# Designing a minibinder against bacterial dihydrofolate reductase

The target is a bacterial dihydrofolate reductase, the enzyme that reduces dihydrofolate to tetrahydrofolate.

Target sequence: MKKITLVVAMSDNGMIGQDNRLLWHLPNDLKHFKALTINKPVIMGRKTYESIGKPLPNRQNIILTKARYLQVPGCEVVHSVNEALDVSQEAPEVMVIGGGEIYRLFMPLITTMHITYVHTQISGDVSFPEFDKSKWQEVVRENYQKDEKHLYNYSFVTYTRR

The binder is an 82-residue helical protein that starts as: MKRFKFKELKTKEEALAEYREFMKYLEKRYDASEKKAEELRKAGKLEEYKALANKEEGELEEDRQKFVSVMIPFFFEFFIFL

The two are predicted to dock like this:
């Protein structure tokens, strides 16, 4: 069976806004994201692709959108969850990387979540969907202190569905 | 719709503001293109629909490539390393 894994970075108050990664600038989170996703299919929405600006190297880039006219060089554009899974059917694991609507669409199928908590409060942006933590087991937690290259404390946390 | 005009940027603050303006431009552009594409599809104008799709693919790719190129000096790890 195909494993469907979610990857997200959020503030302590659950904010996942597009420009947050530029504002908090966490080089180790970028390394962590790359290590989790490299050589695997990545599934994202149109707005998430826009925020990245180009295809992620060495990964099958899949954009899930309602826009049927849309063509994006270097990416596979699909229009449903099933189509996204069909075009990535050769991979034993696929990575769901956002945004909020895409997280909601795939949540019933997700069995692993890799969450980076950036320990700060951010107002006013798109929120990560609420999830019932009693149905998820925390299996990894790595806490890091801010330093000369990292302006915030942050944690890499992995949940698996019970 | 007018193509995005990129400014000369000198600071991270200016680059972040430009990033946000480019995201707004893209959202408006997609909305306009989706409306026009739906009009052409409903009217059965298949060649015009295809021409729109090809034009948008080319122009959006050019805009995104320029966007990334102007952002790299300010947000190198995000745009290159990721």
């Amino acid at each position: 069976m195909k494993k469907i894994t979610l990857v997200v970075a959020m503030s302590d108050n659950g904010m996942i806004g597009q420009d947050n990664r530029l504002l908090w600038h966490l080089p180790n989170d970028l390394k962590h994201f790359k290590a989790l996703t490299i050589n695997k299919p990545v599934i994202m929405g149109r707005k998430t692709y826009e925020s990245i600006g180009k295809p992620l190297p060495n990964r099958q880039n899949i954009i899930l959108t309602k826009a049927r006219y849309l063509q994006v060089p270097g990416c596979e554009v699909v229009h449903s969850v099933n189509e996204a899974l069909d075009v990535s059917q050769e991979a034993p694991e696929v990575m769901v990387i956002g945004g909020g609507e895409i997280y909601r669409l795939f949540m019933p199928l997700i069995t692993t979540m890799h969450i980076t908590y950036v320990h700060t409060q951010i107002s006013g942006d798109v929120s990560f969907p609420e999830f019932d933590k009693s149905k998820w087991q925390e299996v990894v937690r790595e806490n890091y202190q801010k330093d000369e290259k990292h302006l915030y404390n942050y944690s890499f946390v992995t949940y698996t569905r019970r | 719709m007018k193509r995005f005009k990129f400014k000369e940027l000198k600071t991270k603050e200016e680059a972040l503001a430009e990033y946000r303006e480019f995201m707004k431009y893209l959202e408006k552009r997609y909305d306009a293109s989706e409306k026009k594409a739906e009009e052409l599809r409903k009217a059965g104008k298949l060649e015009e629909y295809k021409a729109l799709a090809n034009k948008e693919e080319g122009e959006l790719e050019e805009d995104r490539q320029k966007f990334v190129s102007v952002m790299i000096p300010f947000f190198f790890e995000f745009f290159i390393f990721l």

The site on the target spans a hydrophobic region around Leu22, Leu30, Phe33 and Leu56, a short helix from Arg46 to Ile52, and a loop bearing Tyr69 and Gln71. Every structure and binding outcome here is a computed prediction, with no experimental measurement behind it.

Each step mutates the binder and is compared with the template, the best design so far.

## Helix 1 and its neighbours in the site

What does Y30V do in helix 1? Predicted affinity falls. The binder's Tyr30 lies against the target's Arg46, Glu50 and Leu70, whereas valine reaches only Arg46. It is probably too short to span this surface.

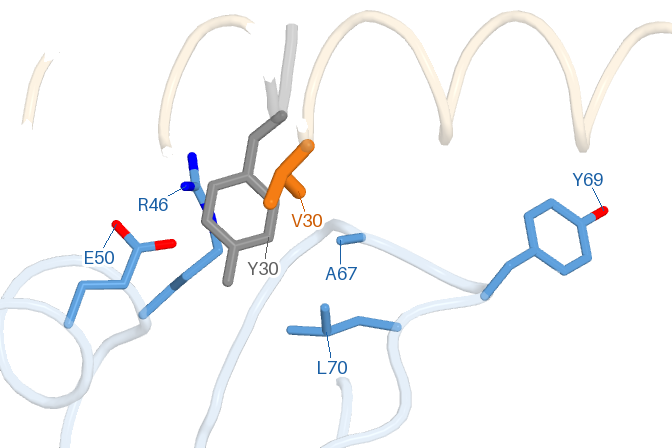
Y30V beside the target's Arg46, Glu50 and Leu70, with the old side chain gray, the new one orange and target residues blue. The close-ups each come from a single predicted structure, whose polar contacts are dashed; only those that persist from model to model count as bonds in the text.

How does Y19L/F78L, in helices 1 and 3, fare? Predicted binding is greatly reduced, and the variant cannot be placed reliably. In the template, the binder's Tyr19 hydrogen-bonds to the backbone of target Ser51, and its Phe78 nestles against target Arg21, Leu22, Ser51 and Ile52. Leucine offers neither a ring nor a side-chain hydrogen bond, but either mutation could be responsible.

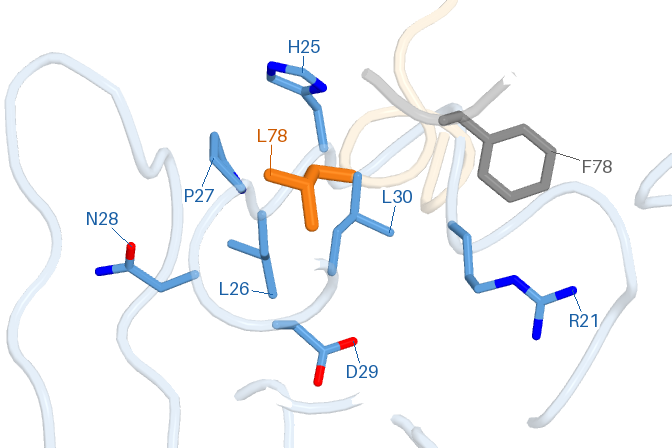
F78L laid onto the template's pose, near the target's Arg21, Pro27 and Leu30.

What follows from L16Q in helix 1? The modelled interaction gets weaker. The binder's Leu16 touches the target's Leu22 and Leu23, while glutamine keeps only Leu23. A polar amide is likely a poorer partner for these leucines.

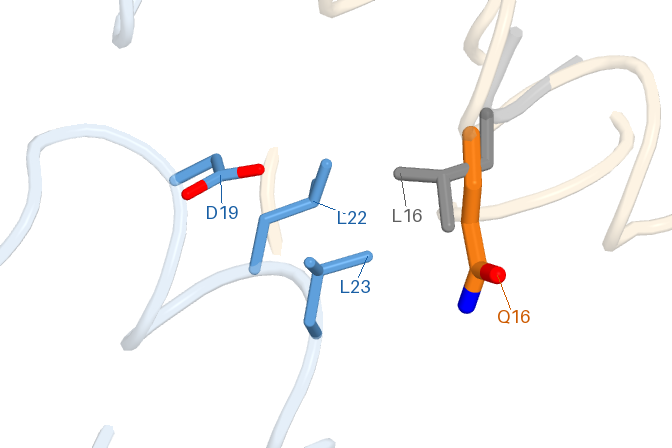
L16Q with the target's Asp19, Leu22 and Leu23.

## Around Ser51 and the binder's tail

Does F67M in helix 2 matter? Predicted binding is improved, and the mutation joins the template. The binder's Phe67 only grazes target Glu50, and methionine brushes Glu50, Ser51 and Gly53. Elsewhere, binder Phe79 gains contact with target Leu22, while binder Glu61 leaves target Pro73. The flexible side chain may let its neighbours settle, though such faint contacts explain little.

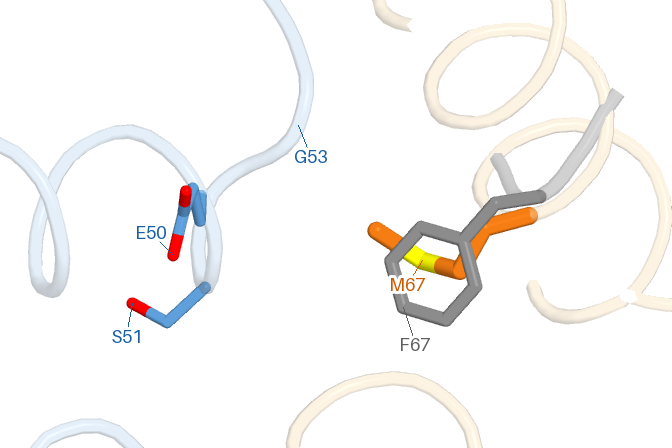
F67M near the target's Glu50, Ser51 and Gly53.

What happens with E57Y/L82S, in helix 2 and the tail? Predicted affinity falls sharply, and no dependable binding mode emerges. The template's Glu57 rests against target Gln71 and Pro73, and its Leu82 against target Leu30, Phe33 and Leu56. A small, polar serine plausibly leaves that hydrophobic patch uncovered, but its effect cannot be separated from the tyrosine's.

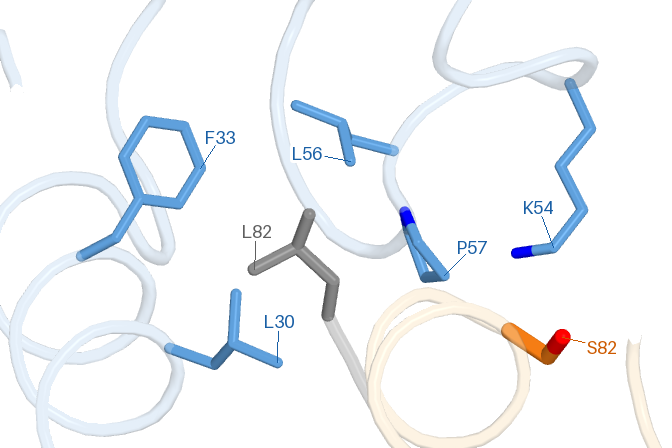
L82S laid onto the template's pose, beside the target's Leu30, Phe33 and Leu56.

How does Y19H in helix 1 compare? The modelled interaction gets stronger, so this becomes the template. Histidine gives up tyrosine's contact with target Asp19 but keeps Leu22, Ser51 and the hydrogen bond to the Ser51 backbone. Binder Arg64 gains a salt bridge with target Glu50, and binder Met23 reaches target Lys47, although binder Phe78 loses target Ser51. A smaller ring that still donates a hydrogen bond may seat the helices better.

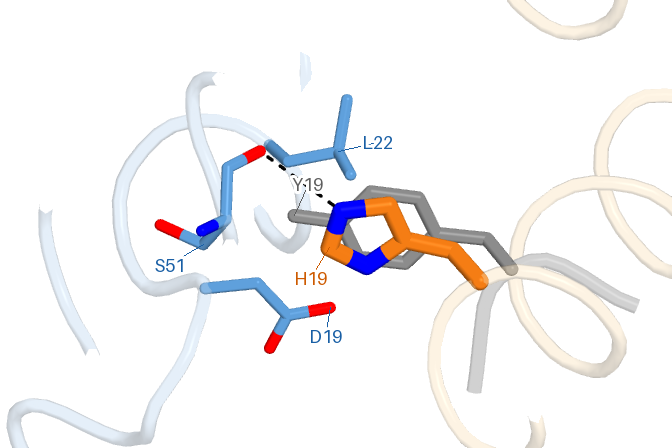
Y19H with the target's Asp19, Leu22 and Ser51.

What comes of S33D/L82F, in helix 1 and the tail? The variant is expected to be a much weaker binder. Aspartate loses serine's faint touch on target Tyr69, and the salt bridge from binder Arg64 to target Glu50 disappears. Phenylalanine keeps leucine's contacts and adds target Arg21 and Ile52, so extra contacts are no guarantee of a gain. The blame cannot be assigned to one mutation.

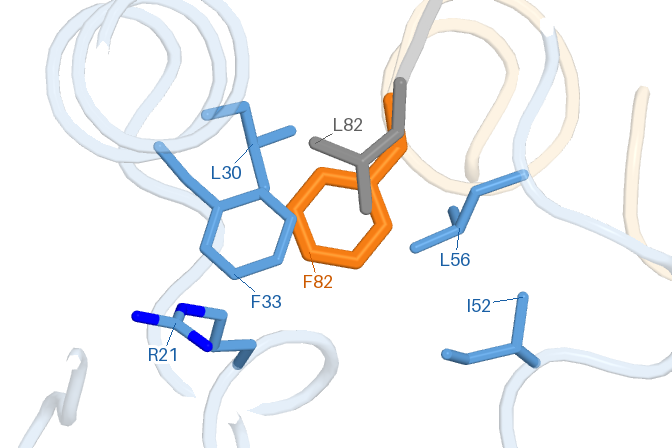
L82F among the target's Arg21, Leu30, Phe33, Ile52 and Leu56.

And M71L in helix 2? Predicted binding drops steeply. The binder's Met71 just skims target Leu22, and leucine holds no lasting contact. Binder Phe79 and Phe81 lose their backbone hydrogen bonds to target Lys54 and Lys34, respectively, and Phe81 gains contact with target Pro27 and Leu30. This suggests that methionine helps position helix 3.

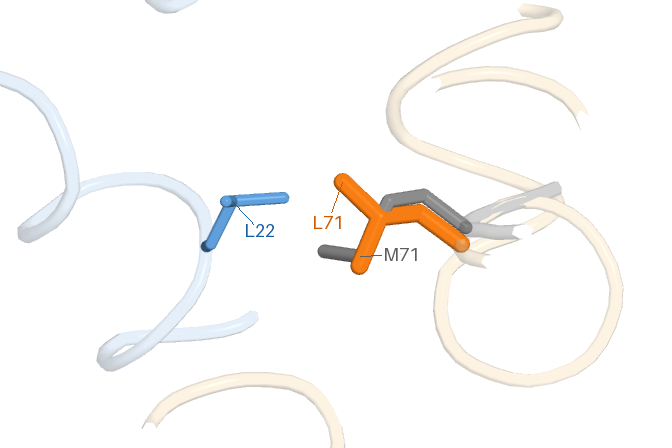
M71L near the target's Leu22.

## The Tyr69 loop, the Leu30 patch and Glu50

What is the effect of E34G in helix 1? Predicted binding is essentially unchanged, and the template keeps its glutamate. That side chain lies against target Ala67 and Tyr69, whereas glycine hardly reaches Tyr69. These contacts apparently contribute little.

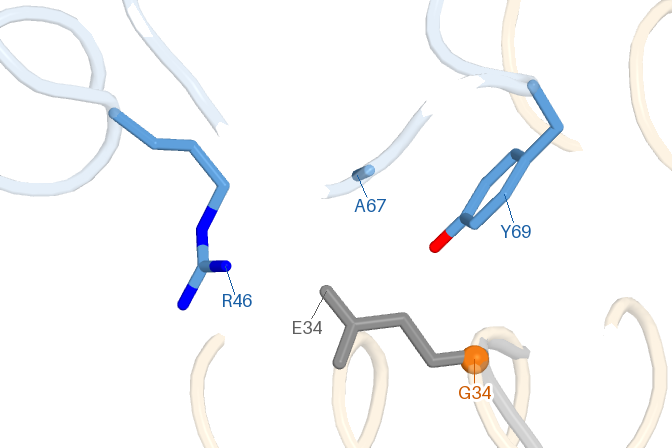
E34G with the target's Arg46, Ala67 and Tyr69.

How does L82D in the tail turn out? Predicted affinity falls. Aspartate touches only target Pro57, giving up leucine's contacts with Leu30, Phe33 and Leu56 and its backbone hydrogen bond to Arg59. This single mutation suggests that the patch suits a hydrophobic side chain better than a charged one.

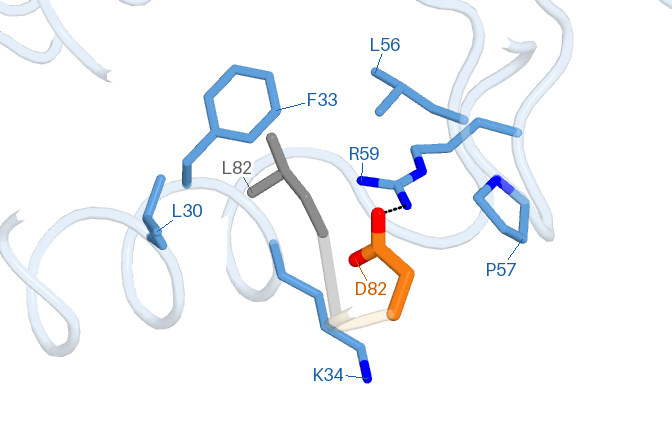
L82D with the target's Leu30, Phe33, Leu56, Pro57 and Arg59.

What about M23N/Y49P, in helices 1 and 2? The modelled interaction gets far weaker. The binder's Met23 covers target Lys47, Glu50 and Ser51, while asparagine only brushes the latter two. Proline maintains binder Tyr49's contact with target Tyr69 but may distort helix 2. Either could explain the loss, which comes despite a new salt bridge from binder Asp31 to target Arg46.

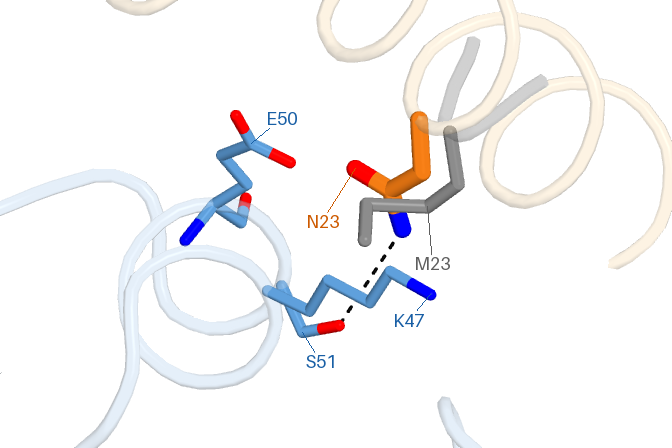
M23N beside the target's Lys47, Glu50 and Ser51.

Does L26I in helix 1 make a difference? Predicted affinity stays about level, and the template stands. Both isomers rest against target Glu50, and binder Glu27 gains contact with target Lys47. Either hydrophobic shape seems to fit.

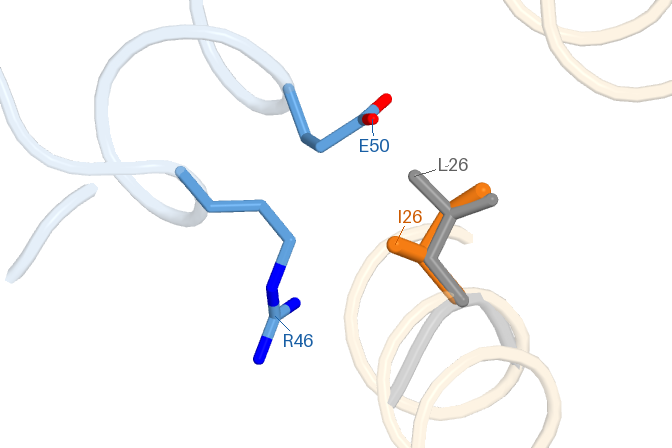
L26I near the target's Arg46 and Glu50.

## Tyr69, Lys54 and Gln71

Where does S33T/V68I, in helices 1 and 2, lead? Predicted affinity rises, and both mutations enter the template. Threonine sits against target Tyr69, which serine only grazed, and isoleucine extends valine's contact with target Gly53 to Lys54. Binder Asn54 and Glu57 also gain hydrogen bonds to target Gln71. Each mutation adds a carbon that may fill a small gap, but neither is tested alone.

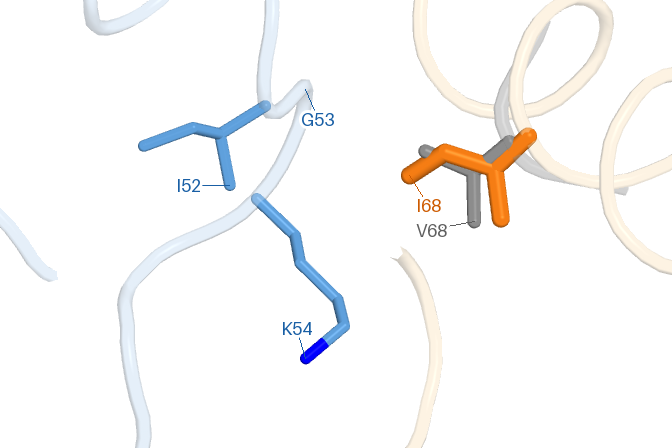
V68I beside the target's Ile52, Gly53 and Lys54.

How does Y49F in helix 2 behave? The modelled interaction is about as strong as before, so the template retains tyrosine. Phenylalanine loses the hydrogen bond to the backbone of target Tyr69 but stays against that residue and adds Arg68. Binder Tyr30 and Glu56 also gain contact with target Tyr69. The hydroxyl appears dispensable, perhaps because the extra packing compensates.

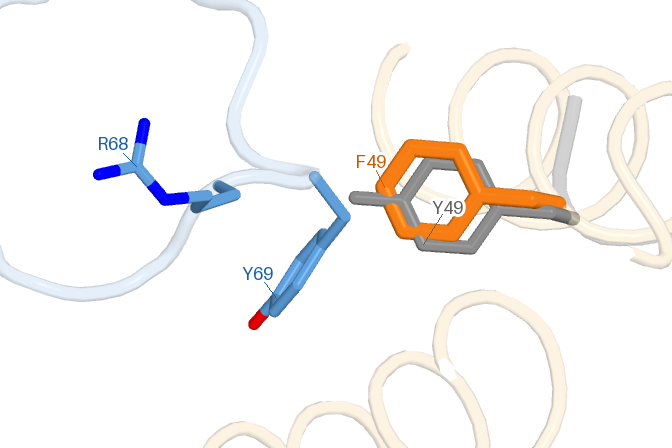
Y49F with the target's Arg68 and Tyr69.

What does F79H do in helix 3? This is expected to be a far weaker binder. Histidine keeps the backbone hydrogen bond to target Lys54 but loses phenylalanine's contact with Leu22. Binder Phe81 also lets go of target Lys34, hydrogen bond included. The more polar ring probably anchors this helix less well.

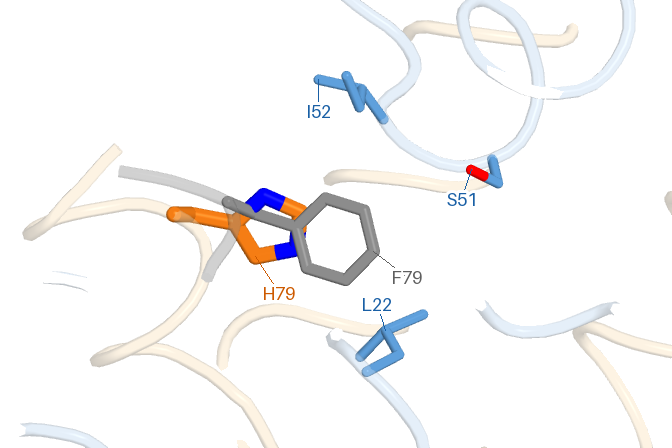
F79H near the target's Leu22, Ser51 and Ile52.

What results from E57Y/R64V in helix 2? Predicted binding is severely reduced, with no trustworthy placement on the target. The template's Glu57 hydrogen-bonds to target Gln71, while its Arg64 lies along target Tyr49 and Gly53 and forms a salt bridge with Glu50, which valine cannot do. Both variants containing E57Y lose a reliable pose, casting suspicion on it, but each carries another mutation.

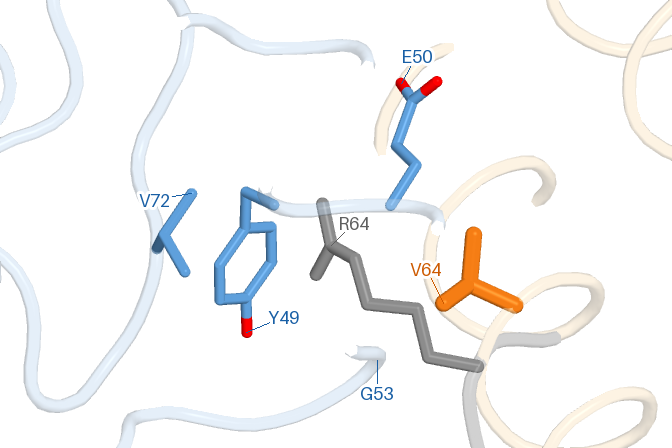
R64V laid onto the template's pose, near the target's Tyr49, Glu50 and Gly53.

## What the target wants across the interface

The best design carries Y19H/S33T/F67M/V68I and has a confidently modelled interface. It is expected to be a much stronger binder than the starting design.

Final sequence: MKRFKFKELKTKEEALAEHREFMKYLEKRYDATEKKAEELRKAGKLEEYKALANKEEGELEEDRQKMISVMIPFFFEFFIFL

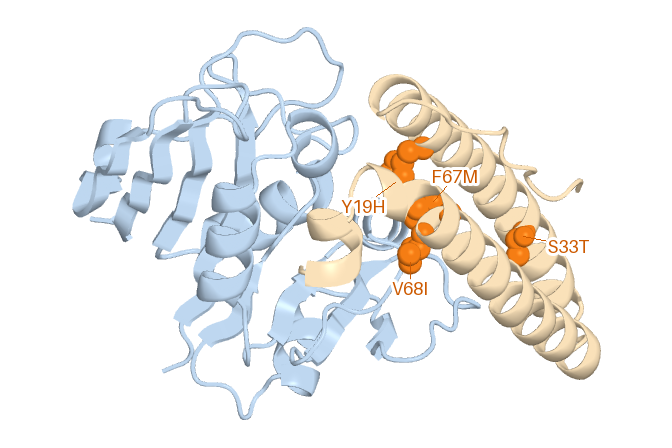
The final complex, with the target pale blue, the binder pale orange and side chains that differ from the start as orange spheres.

The predictions favor hydrophobic cover for the target's hydrophobic region: binder Leu16 and Phe79 against target Leu22, and binder Leu82 against target Leu30, Phe33 and Leu56. Binder Met71 appears to support this arrangement from the edge of the interface.

Along the target's short helix, they favor the reach of binder Tyr30, a compact hydrogen-bonding histidine at binder position 19, and methionine over phenylalanine at 67. Binder Thr33 and Ile68 help as a pair, with modest added bulk against target Tyr69 and Lys54. The binder's Met23, Phe78, Glu57 and Arg64 are worth keeping, the last two for their polar links to target Gln71 and Glu50, though all four are changed only in double mutants.

Binder positions 26, 34 and 49 tolerate isoleucine, glycine and phenylalanine, respectively. The predictions argue against polar or charged replacements at 16, 79 and 82, valine at 30 and leucine at 71. With less certainty, they also discourage aspartate at 33, proline at 49, tyrosine at 57 and phenylalanine at 82.